# Designing a nanobody against a lipocalin-like protein

Our target is a lipocalin-like domain-containing protein from Alphaproteobacteria.

Target sequence: MASPVSGGWHRIETREEFVDAFADKPLVDEGIHFILTADGRISGSVDKQPFSGKWYWSDGYFCRTVCLDGEDLGQDCEIIERRGYQMRYTREKGSGDTSIVEIKLP

Starting nanobody, numbered sequentially along the chain: QVQLVESGGGLVQPGGSLRLSCAASGFTFSHYPMNWVRQPPGKGLEWVSGIGAFGNSTTYADSVEGRFTIIRDNDKKMVYLQMTSLKTEDTAVYYCARESKRSNFSPGRYLDVEGQGTQVTVSS

Backbone model:
């Protein structure tokens, strides 16, 4: 059988799995710090600017609308993958760019 | 300090080839999408090509698609632009550029760091 795609990344396919893995935990990268609440809110910062929005799960995708520093950045639906403490998200239902954050460890 | 250093430019005949290189340092290179932009003589900057952080997504301006290839090497922290079938209108200073984290959440490309550039001249 083929190995998991993309070097051991596991695709998250349900809302329940997503919430268990990543909800209500700080997610960080260089210039990024945000939290996705289990009830569908987004808050944090990107490049030290206020970052906020809402998310929902639809048909195997993480869908969200966000604002950065008061500017609406629109909606996107994304593939979410997990590897350990890392979350990888690929925009435009998998056809867009891929970015990574990880759960902030104490 | 974040730094991008381009090299590989030069004088080449129409129909020729060149490979541009960009060495990156001072940031977690594998976590940023990268781009090439260019400035033809007497004109503003124009976007040429982009590559996602994982190398799985490449995009090209219509004027270069099929002739240019963007490649990245995350282990060496390098971005390349392989140019073939060069035309006189490709004459420009070429800059390697990093996308800001705003681009993780927007369809636009928001470039926050550029290198010094490397000159490409395509002339008979």
């Amino acid at each position: 059988m083929a190995s998991p795609v993309s070097g051991g990344w596991h695709r998250i396919e349900t809302r329940e799995e997503f919430v268990d893995a990543f909800a209500d935990k700080p997610l960080v990268d260089e210039g990024i710090h945000f939290i996705l609440t289990a009830d569908g809110r987004i808050s944090g910062s990107v490049d030290k600017q206020p970052f906020s929005g809402k998310w929902y799960w639809s048909d195997g995708y993480f869908c969200r609308t966000v604002c950065l520093d008061g500017e609406d950045l629109g909606q996107d639906c994304e593939i979410i993958e997990r590897r350990g403490y890392q979350m990888r998200y690929t925009r435009e239902k998998g056809s867009g760019d891929t970015s990574i954050v990880e759960i902030k460890l104490p | 300090q974040v730094q991008l250093v381009e090299s590989g430019g030069g004088l080449v005949q129409p129909g020729g080839s060149l490979r541009l290189s960009c060495a990156a340092s001072g940031f977690t290179f594998s976590h940023y999408p990268m781009n090439w932009v260019r400035q033809p003589p007497g004109k503003g900057l124009e976007w040429v090509s982009g590559i996602g952080a994982f190398g799985n997504s490449t995009t090209y301006a219509d004027s270069v698609e099929g002739r240019f290839t963007i490649i990245r090497d995350n282990d060496k922290k390098m971005v390349y632009l392989q140019m073939t079938s060069l035309k006189t209108e490709d004459t420009a200073v070429y800059y390697c550029a990093r996308e800001s984290k705003r681009s993780n959440f927007s369809p636009g490309r928001y470039l926050d760091v550029e290198g010094q550039g490397t000159q490409v001249t395509v002339s008979s």

Nothing here is measured at the bench: the structures and the effects on binding are all computed.

Step 1. We begin with S103E, in the binder's CDR3 loop, and predicted affinity falls sharply. The serine only grazes target R91, yet with glutamate the nanobody cannot be placed on the target with confidence, so we have no new contacts to inspect. Perhaps a longer, negatively charged side chain fits poorly near target D97, which is also acidic. The starting design remains the running best.

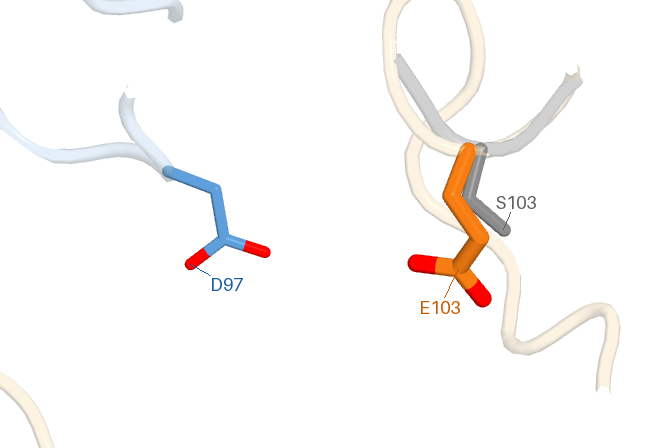
S103E near target D97, with the old side chain in gray, the new one in orange and the target's residues in blue. These views use one predicted model apiece and draw its polar contacts as dashes; the text follows the consensus of the predictions, so the two can differ.

Step 2. The pair A53G/R102L, in CDR2 and CDR3, underperforms in silico. Binder A53 hardly meets target T98, and glycine makes no lasting contact. Binder R102 rests against target L68 and forms a salt bridge with target E71; leucine keeps L68 and adds V46, but cannot pair with a charge. Elsewhere, new hydrogen bonds appear, while binder F105 loses its packing against target V46 and Y89. The missing salt bridge is a plausible cost, though we cannot separate the replacements. We keep neither.

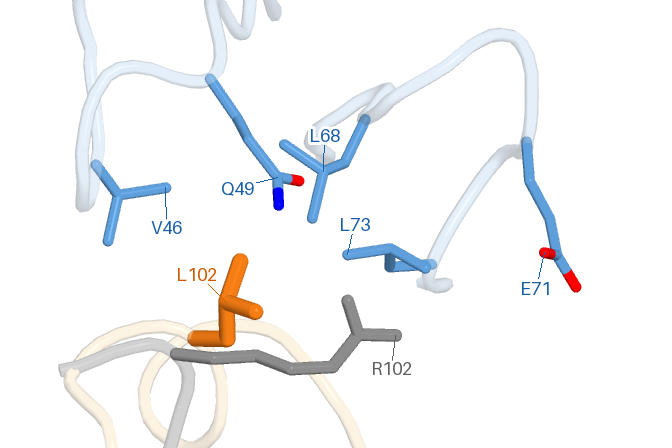
R102L with target V46, Q49, L68, E71 and L73.

Step 3. Now take N104Q, in CDR3, which is predicted to improve binding. The asparagine has a backbone hydrogen bond with target R91. Glutamine preserves it, adds a hydrogen bond to target Y89 and lies against target S99. Both side chains end in an amide, so the likely advantage is reach: an extra methylene lets the same polar group meet the target's strands. This variant becomes the running best.

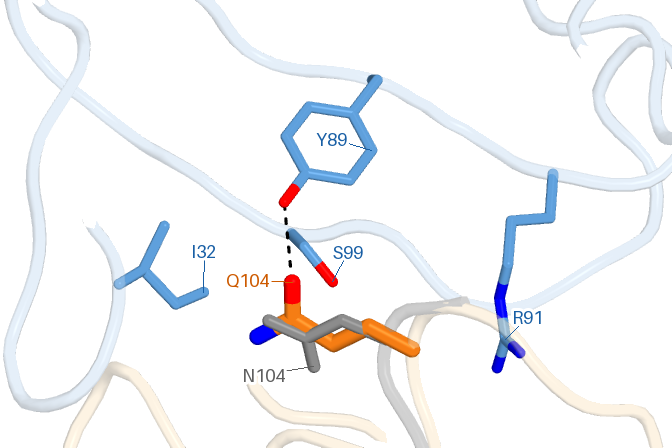
N104Q among target I32, Y89, R91 and S99.

Step 4. With S100M, in the same loop, predicted affinity falls steeply. The serine sits just within reach of target D47, and the methionine variant has no reliable bound arrangement. Notice that a residue can make little contact and still be hard to replace. There may be too little room for a long hydrophobic side chain, or the loop's shape may depend on serine. We stay with S100.

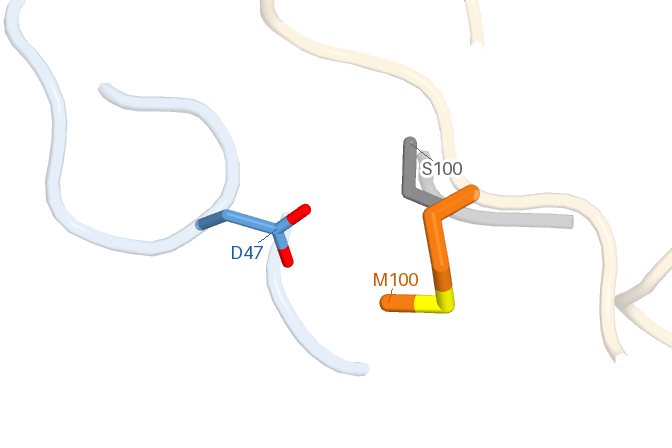
S100M beside target D47, with the variant laid onto the earlier design's pose.

Step 5. Next comes F27E/S103M, spanning CDR1 and CDR3, and it is predicted to impair binding severely. In the running best, binder F27 brushes target E30, and binder S103 has a backbone hydrogen bond with target R91. The variant yields no trustworthy complex. Position 103 may need a small residue, which would agree with step 1. But a phenylalanine at 27 often supports the fold of CDR1, so either replacement could be responsible, and both are dropped.

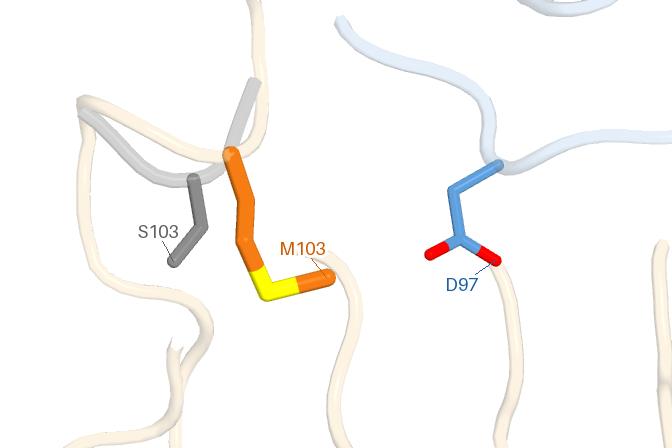
S103M shown with target D97.

Step 6. T58K, at the end of CDR2, outperforms the running best in silico. Neither the threonine nor the lysine makes a steady contact with the target, so the contacts do not explain this result. An added positive charge might suit a site rich in acidic residues, even from a distance, but that is conjecture. We carry T58K forward alongside N104Q.

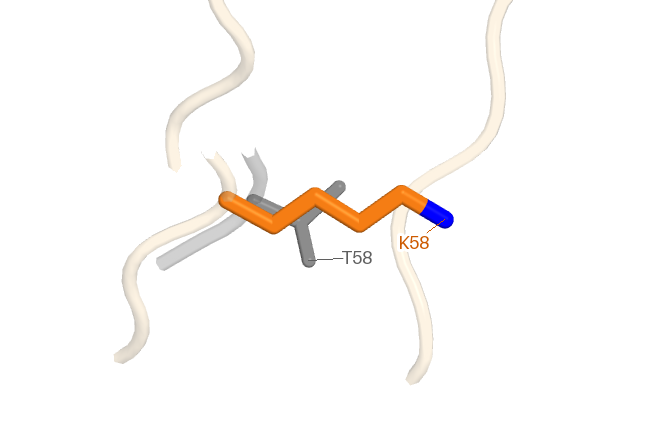
T58K, with no target residue close enough to be drawn.

Step 7. Back in CDR3, K101F makes predicted affinity fall a long way. The lysine does double duty: its charged tip forms a salt bridge with target D29, while the side chain lies against target E30, I32 and D47. Phenylalanine touches target G31 and I32 and has no charge to offer. Among these acidic neighbours, aromatic packing seems a poor substitute for a positive charge, and the lysine stays.

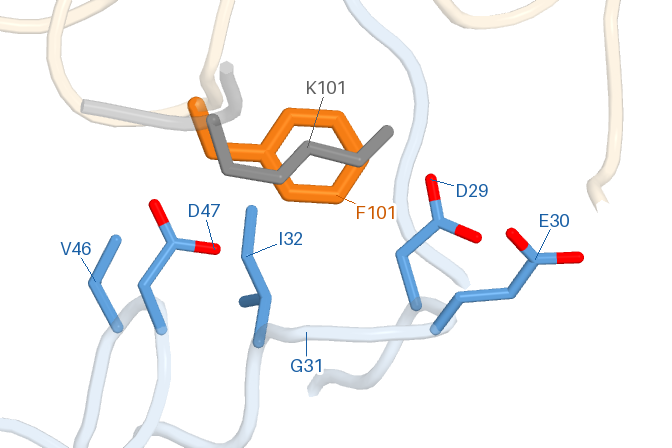
K101F with target D29, E30, G31, I32, V46 and D47.

Step 8. We turn to CDR1 with H31N, which underperforms badly in silico. The histidine hydrogen-bonds to target D29 and presses against both D29 and I100 on the target's strands. Asparagine retains the hydrogen bond but loses the packing. Farther off, binder Q104 gains a hydrogen bond to target S99, and binder N56 loses its bond to target T98. The comparison suggests that the ring's flat surface matters beyond its ability to hydrogen-bond. We retain H31.

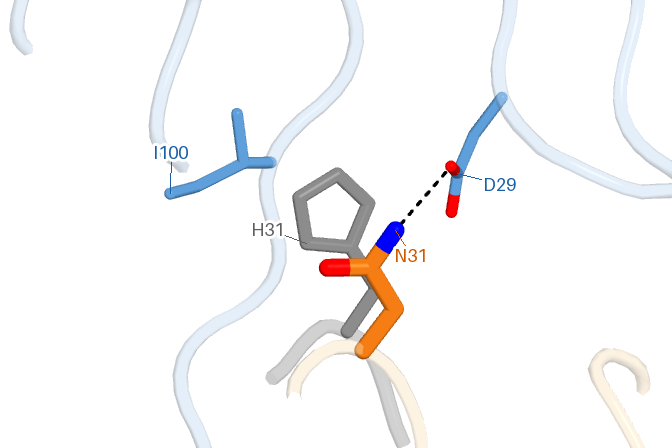
H31N next to target D29 and I100.

Step 9. G52L, in CDR2, is predicted to impair binding. Glycine scarcely reaches target D97, whereas leucine packs against it. That new contact comes with losses: binder N56 and S57 give up their hydrogen bonds to target T98 and D97, respectively, and binder H31 comes away from target I100. The added bulk probably nudges the surrounding loops out of position. The running best is unchanged.

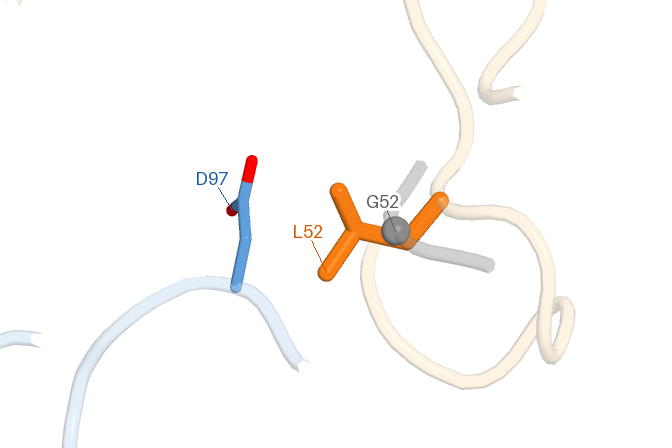
G52L alongside target D97.

Step 10. A little further along CDR2 is F54R, and here predicted affinity falls. The phenylalanine lies across a strand surface formed by target R88, T98 and I100. Arginine keeps only the packing with T98 and brings its positive charge close to that of target R88. Binder H31, Y32 and N56 lose contacts too. Charge repulsion and the loss of the ring may both contribute, and we keep F54.

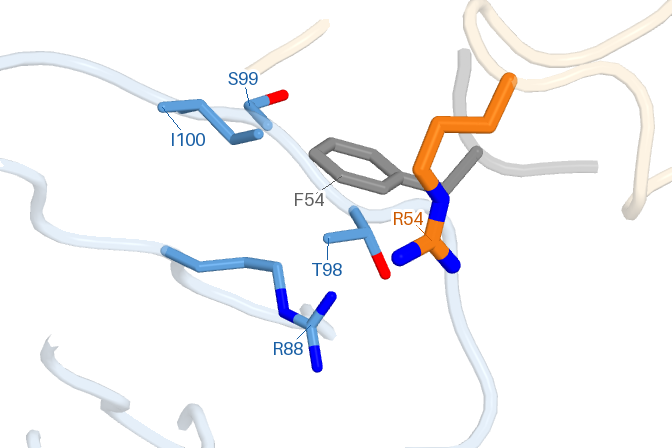
F54R with target R88, T98, S99 and I100.

Step 11. N56D, also in CDR2, underperforms the running best in silico. The asparagine hydrogen-bonds to target T98, which aspartate only skims. Packing is also lost between binder H31 and target I100, and between binder F54 and target R88. Aspartate has nearly the same shape as asparagine, so the likely problem is chemical: its side chain cannot donate a hydrogen bond, and it adds negative charge in the region of target D97. The replacement is set aside.

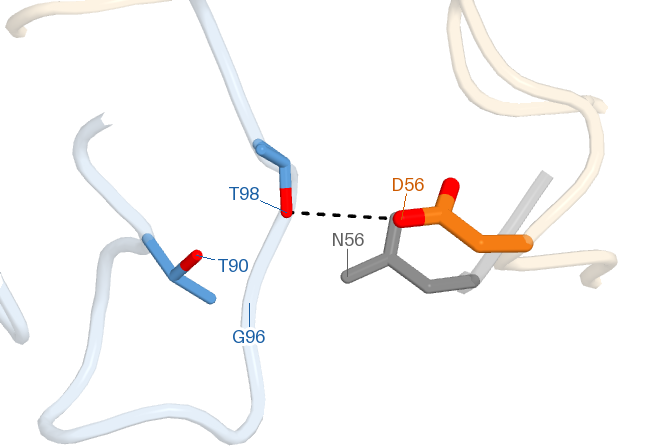
N56D near target T90, G96 and T98.

Step 12. We return to CDR3 for Q104L, and predicted affinity falls heavily. Glutamine has its hydrogen bond to target Y89, its backbone bond with target R91 and its packing against target S99. Leucine makes only glancing contact with these and with target I32 and R64. Binder F105 picks up target L73, while binder H31 loses target I100. Similar bulk appears insufficient here without a polar tip at the proper distance. Q104 stays.

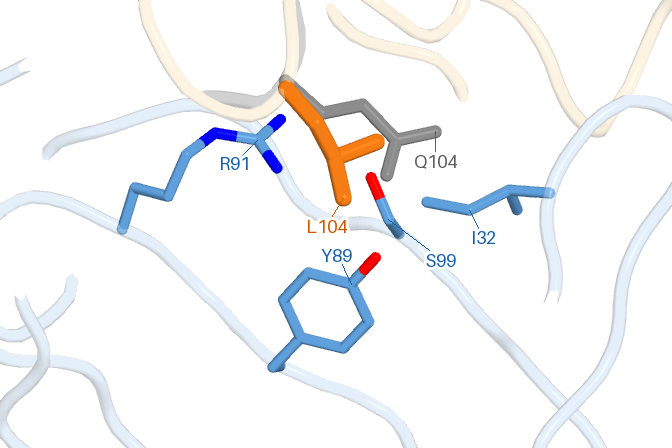
Q104L among target I32, Y89, R91 and S99.

Step 13. F54R/F105R, in CDR2 and CDR3, is predicted to impair binding greatly. Beforehand, binder F54 covers target R88, T98 and I100, and binder F105 nestles among target I32, V46, F51 and Y89. Afterwards, no dependable pose emerges. F54R alone does less harm in step 10, which suggests an additional cost from putting a charge into the hydrophobic patch around binder F105, although F105R is not tested by itself. Both phenylalanines remain.

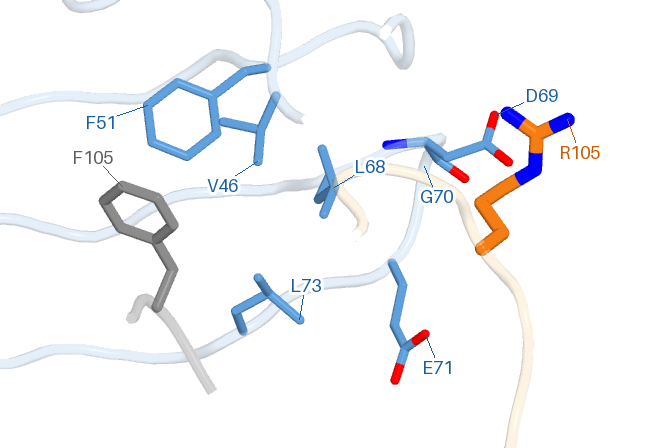
F105R laid onto the earlier design's pose, with target residues including V46, F51, L68, E71 and L73.

Step 14. With P33A/S57Y, in CDR1 and CDR2, predicted affinity rises. Binder position 33 only grazes target D97, whether as proline or alanine. At 57, serine's hydrogen bond to D97 gives way to a tyrosine lying against target G96 and D97. Binder N56 loses its hydrogen bond to target T98, while binder E99 no longer sits close to the like charge of target D97. A flat ring may suit the exposed backbone at a glycine, but we cannot credit either replacement alone. Both enter the running best.

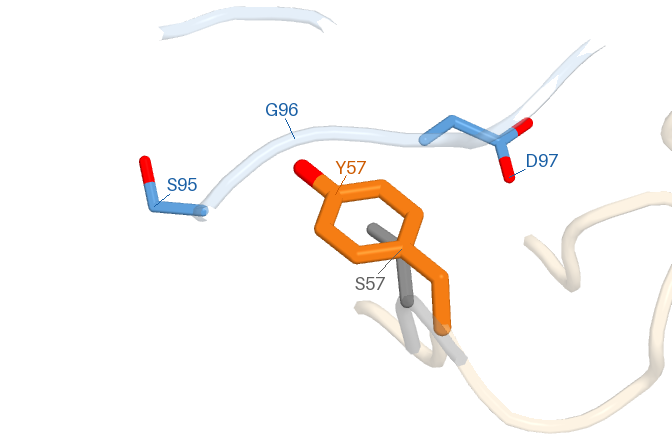
S57Y beside target S95, G96 and D97.

Step 15. At that same CDR2 position, Y57E underperforms in silico. Glutamate still touches target D97, but it loses the tyrosine's contact with target G96 and sets one carboxylate beside another. Binder E99 is also close to target D97 again, although a like-charge approach between binder D112 and target D47 disappears. Repulsion around D97 and the missing ring are reasonable explanations. We hold on to tyrosine.

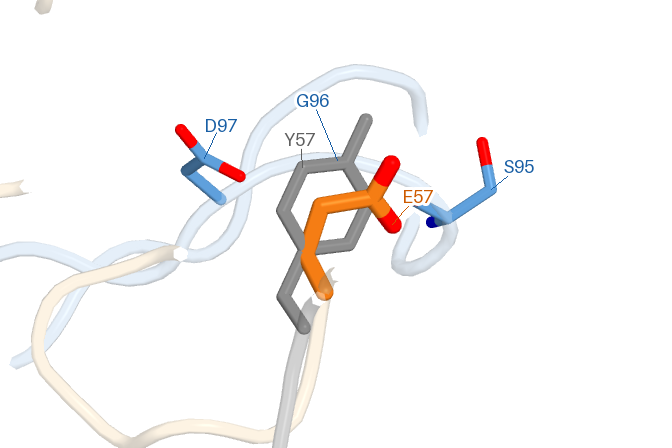
Y57E with target S95, G96 and D97.

Step 16. H31E, in CDR1, is predicted to impair binding by a wide margin. Histidine's hydrogen bond to target D29 goes, as does its packing against target D29 and I100. In their place, glutamate faces the negative charges of target D29 and E30. New hydrogen bonds from binder S100 and Q104 apparently do not compensate. Read with step 8, this suggests that losing the ring is costly in itself, and that an acid may add repulsion. H31 stays.

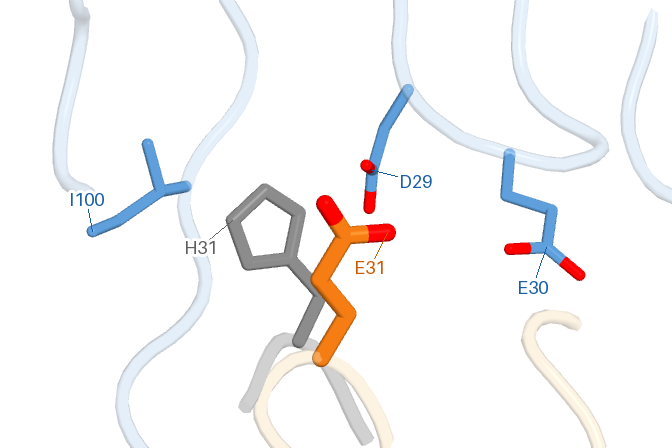
H31E near target D29, E30 and I100.

Step 17. Y57H, in CDR2, leaves predicted affinity essentially unchanged. Like tyrosine, histidine lies against target G96 and D97, and it adds hydrogen bonds to D97 and the backbone of target S95. Meanwhile, binder E99 approaches target D97, and binder F105 loses contact with target I32. Either ring seems to serve, and extra hydrogen bonds need not bring a net gain. The running best keeps Y57.

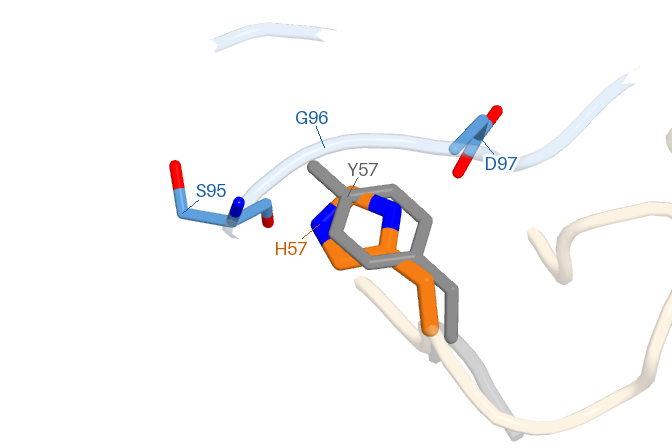
Y57H alongside target S95, G96 and D97.

Step 18. K101G, in CDR3, underperforms drastically in silico. Glycine removes the side chain that forms a salt bridge with target D29 and rests against target I32 and D47, and the variant cannot be positioned reliably. It may also loosen the loop. Since both phenylalanine and glycine fare so poorly, lysine's combination of length and charge is probably what counts. We keep K101.

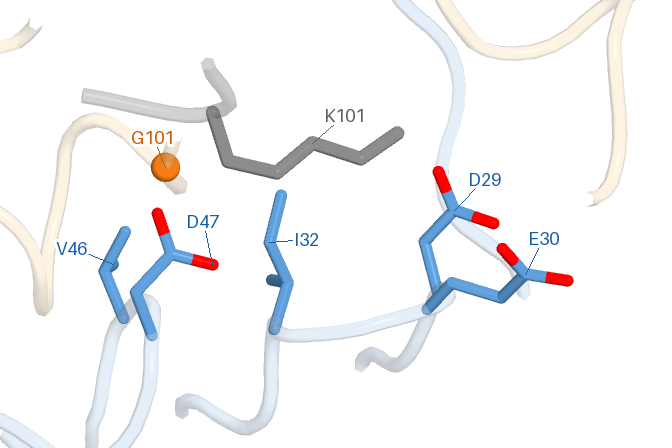
K101G laid onto the earlier design's pose, with target D29, E30, I32, V46 and D47.

The best design overall is therefore the one from step 14, carrying P33A/S57Y/T58K/N104Q. It far outperforms the start in silico, and its interface is predicted with confidence.

Final sequence: QVQLVESGGGLVQPGGSLRLSCAASGFTFSHYAMNWVRQPPGKGLEWVSGIGAFGNYKTYADSVEGRFTIIRDNDKKMVYLQMTSLKTEDTAVYYCARESKRSQFSPGRYLDVEGQGTQVTVSS

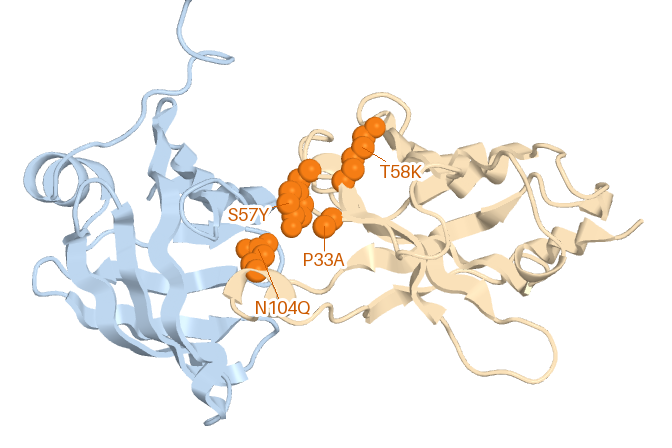
The whole final complex, with the target in pale blue, the binder in pale orange and the side chains that differ from the start as orange spheres.

So what does this target want from a binder? In CDR3, the predictions favor a hydrophobic ring at 105, against target I32, V46 and F51, and a glutamine at 104 that can reach target Y89. They favor long, positive side chains at 101 and 102, paired with target D29 and E71, with firmer evidence for 101. Binder S106 adds packing against target L73.

In the other loops, they favor histidine at 31, against target D29 and I100, phenylalanine at 54, across target R88, T98 and I100, and tyrosine or histidine at 57, over target G96 and D97. Binder T28 and Y32 hydrogen-bond to target E30, though neither is varied here. Lysine is preferred to threonine at binder position 58, for reasons the contacts do not show.

The predictions argue against acids at binder positions 31, 56, 57 and 103, against a positive charge facing target R88, and against giving up the rings or the amide at 104. They also favor leaving binder G52, S100 and S103 small, however little contact those side chains appear to make.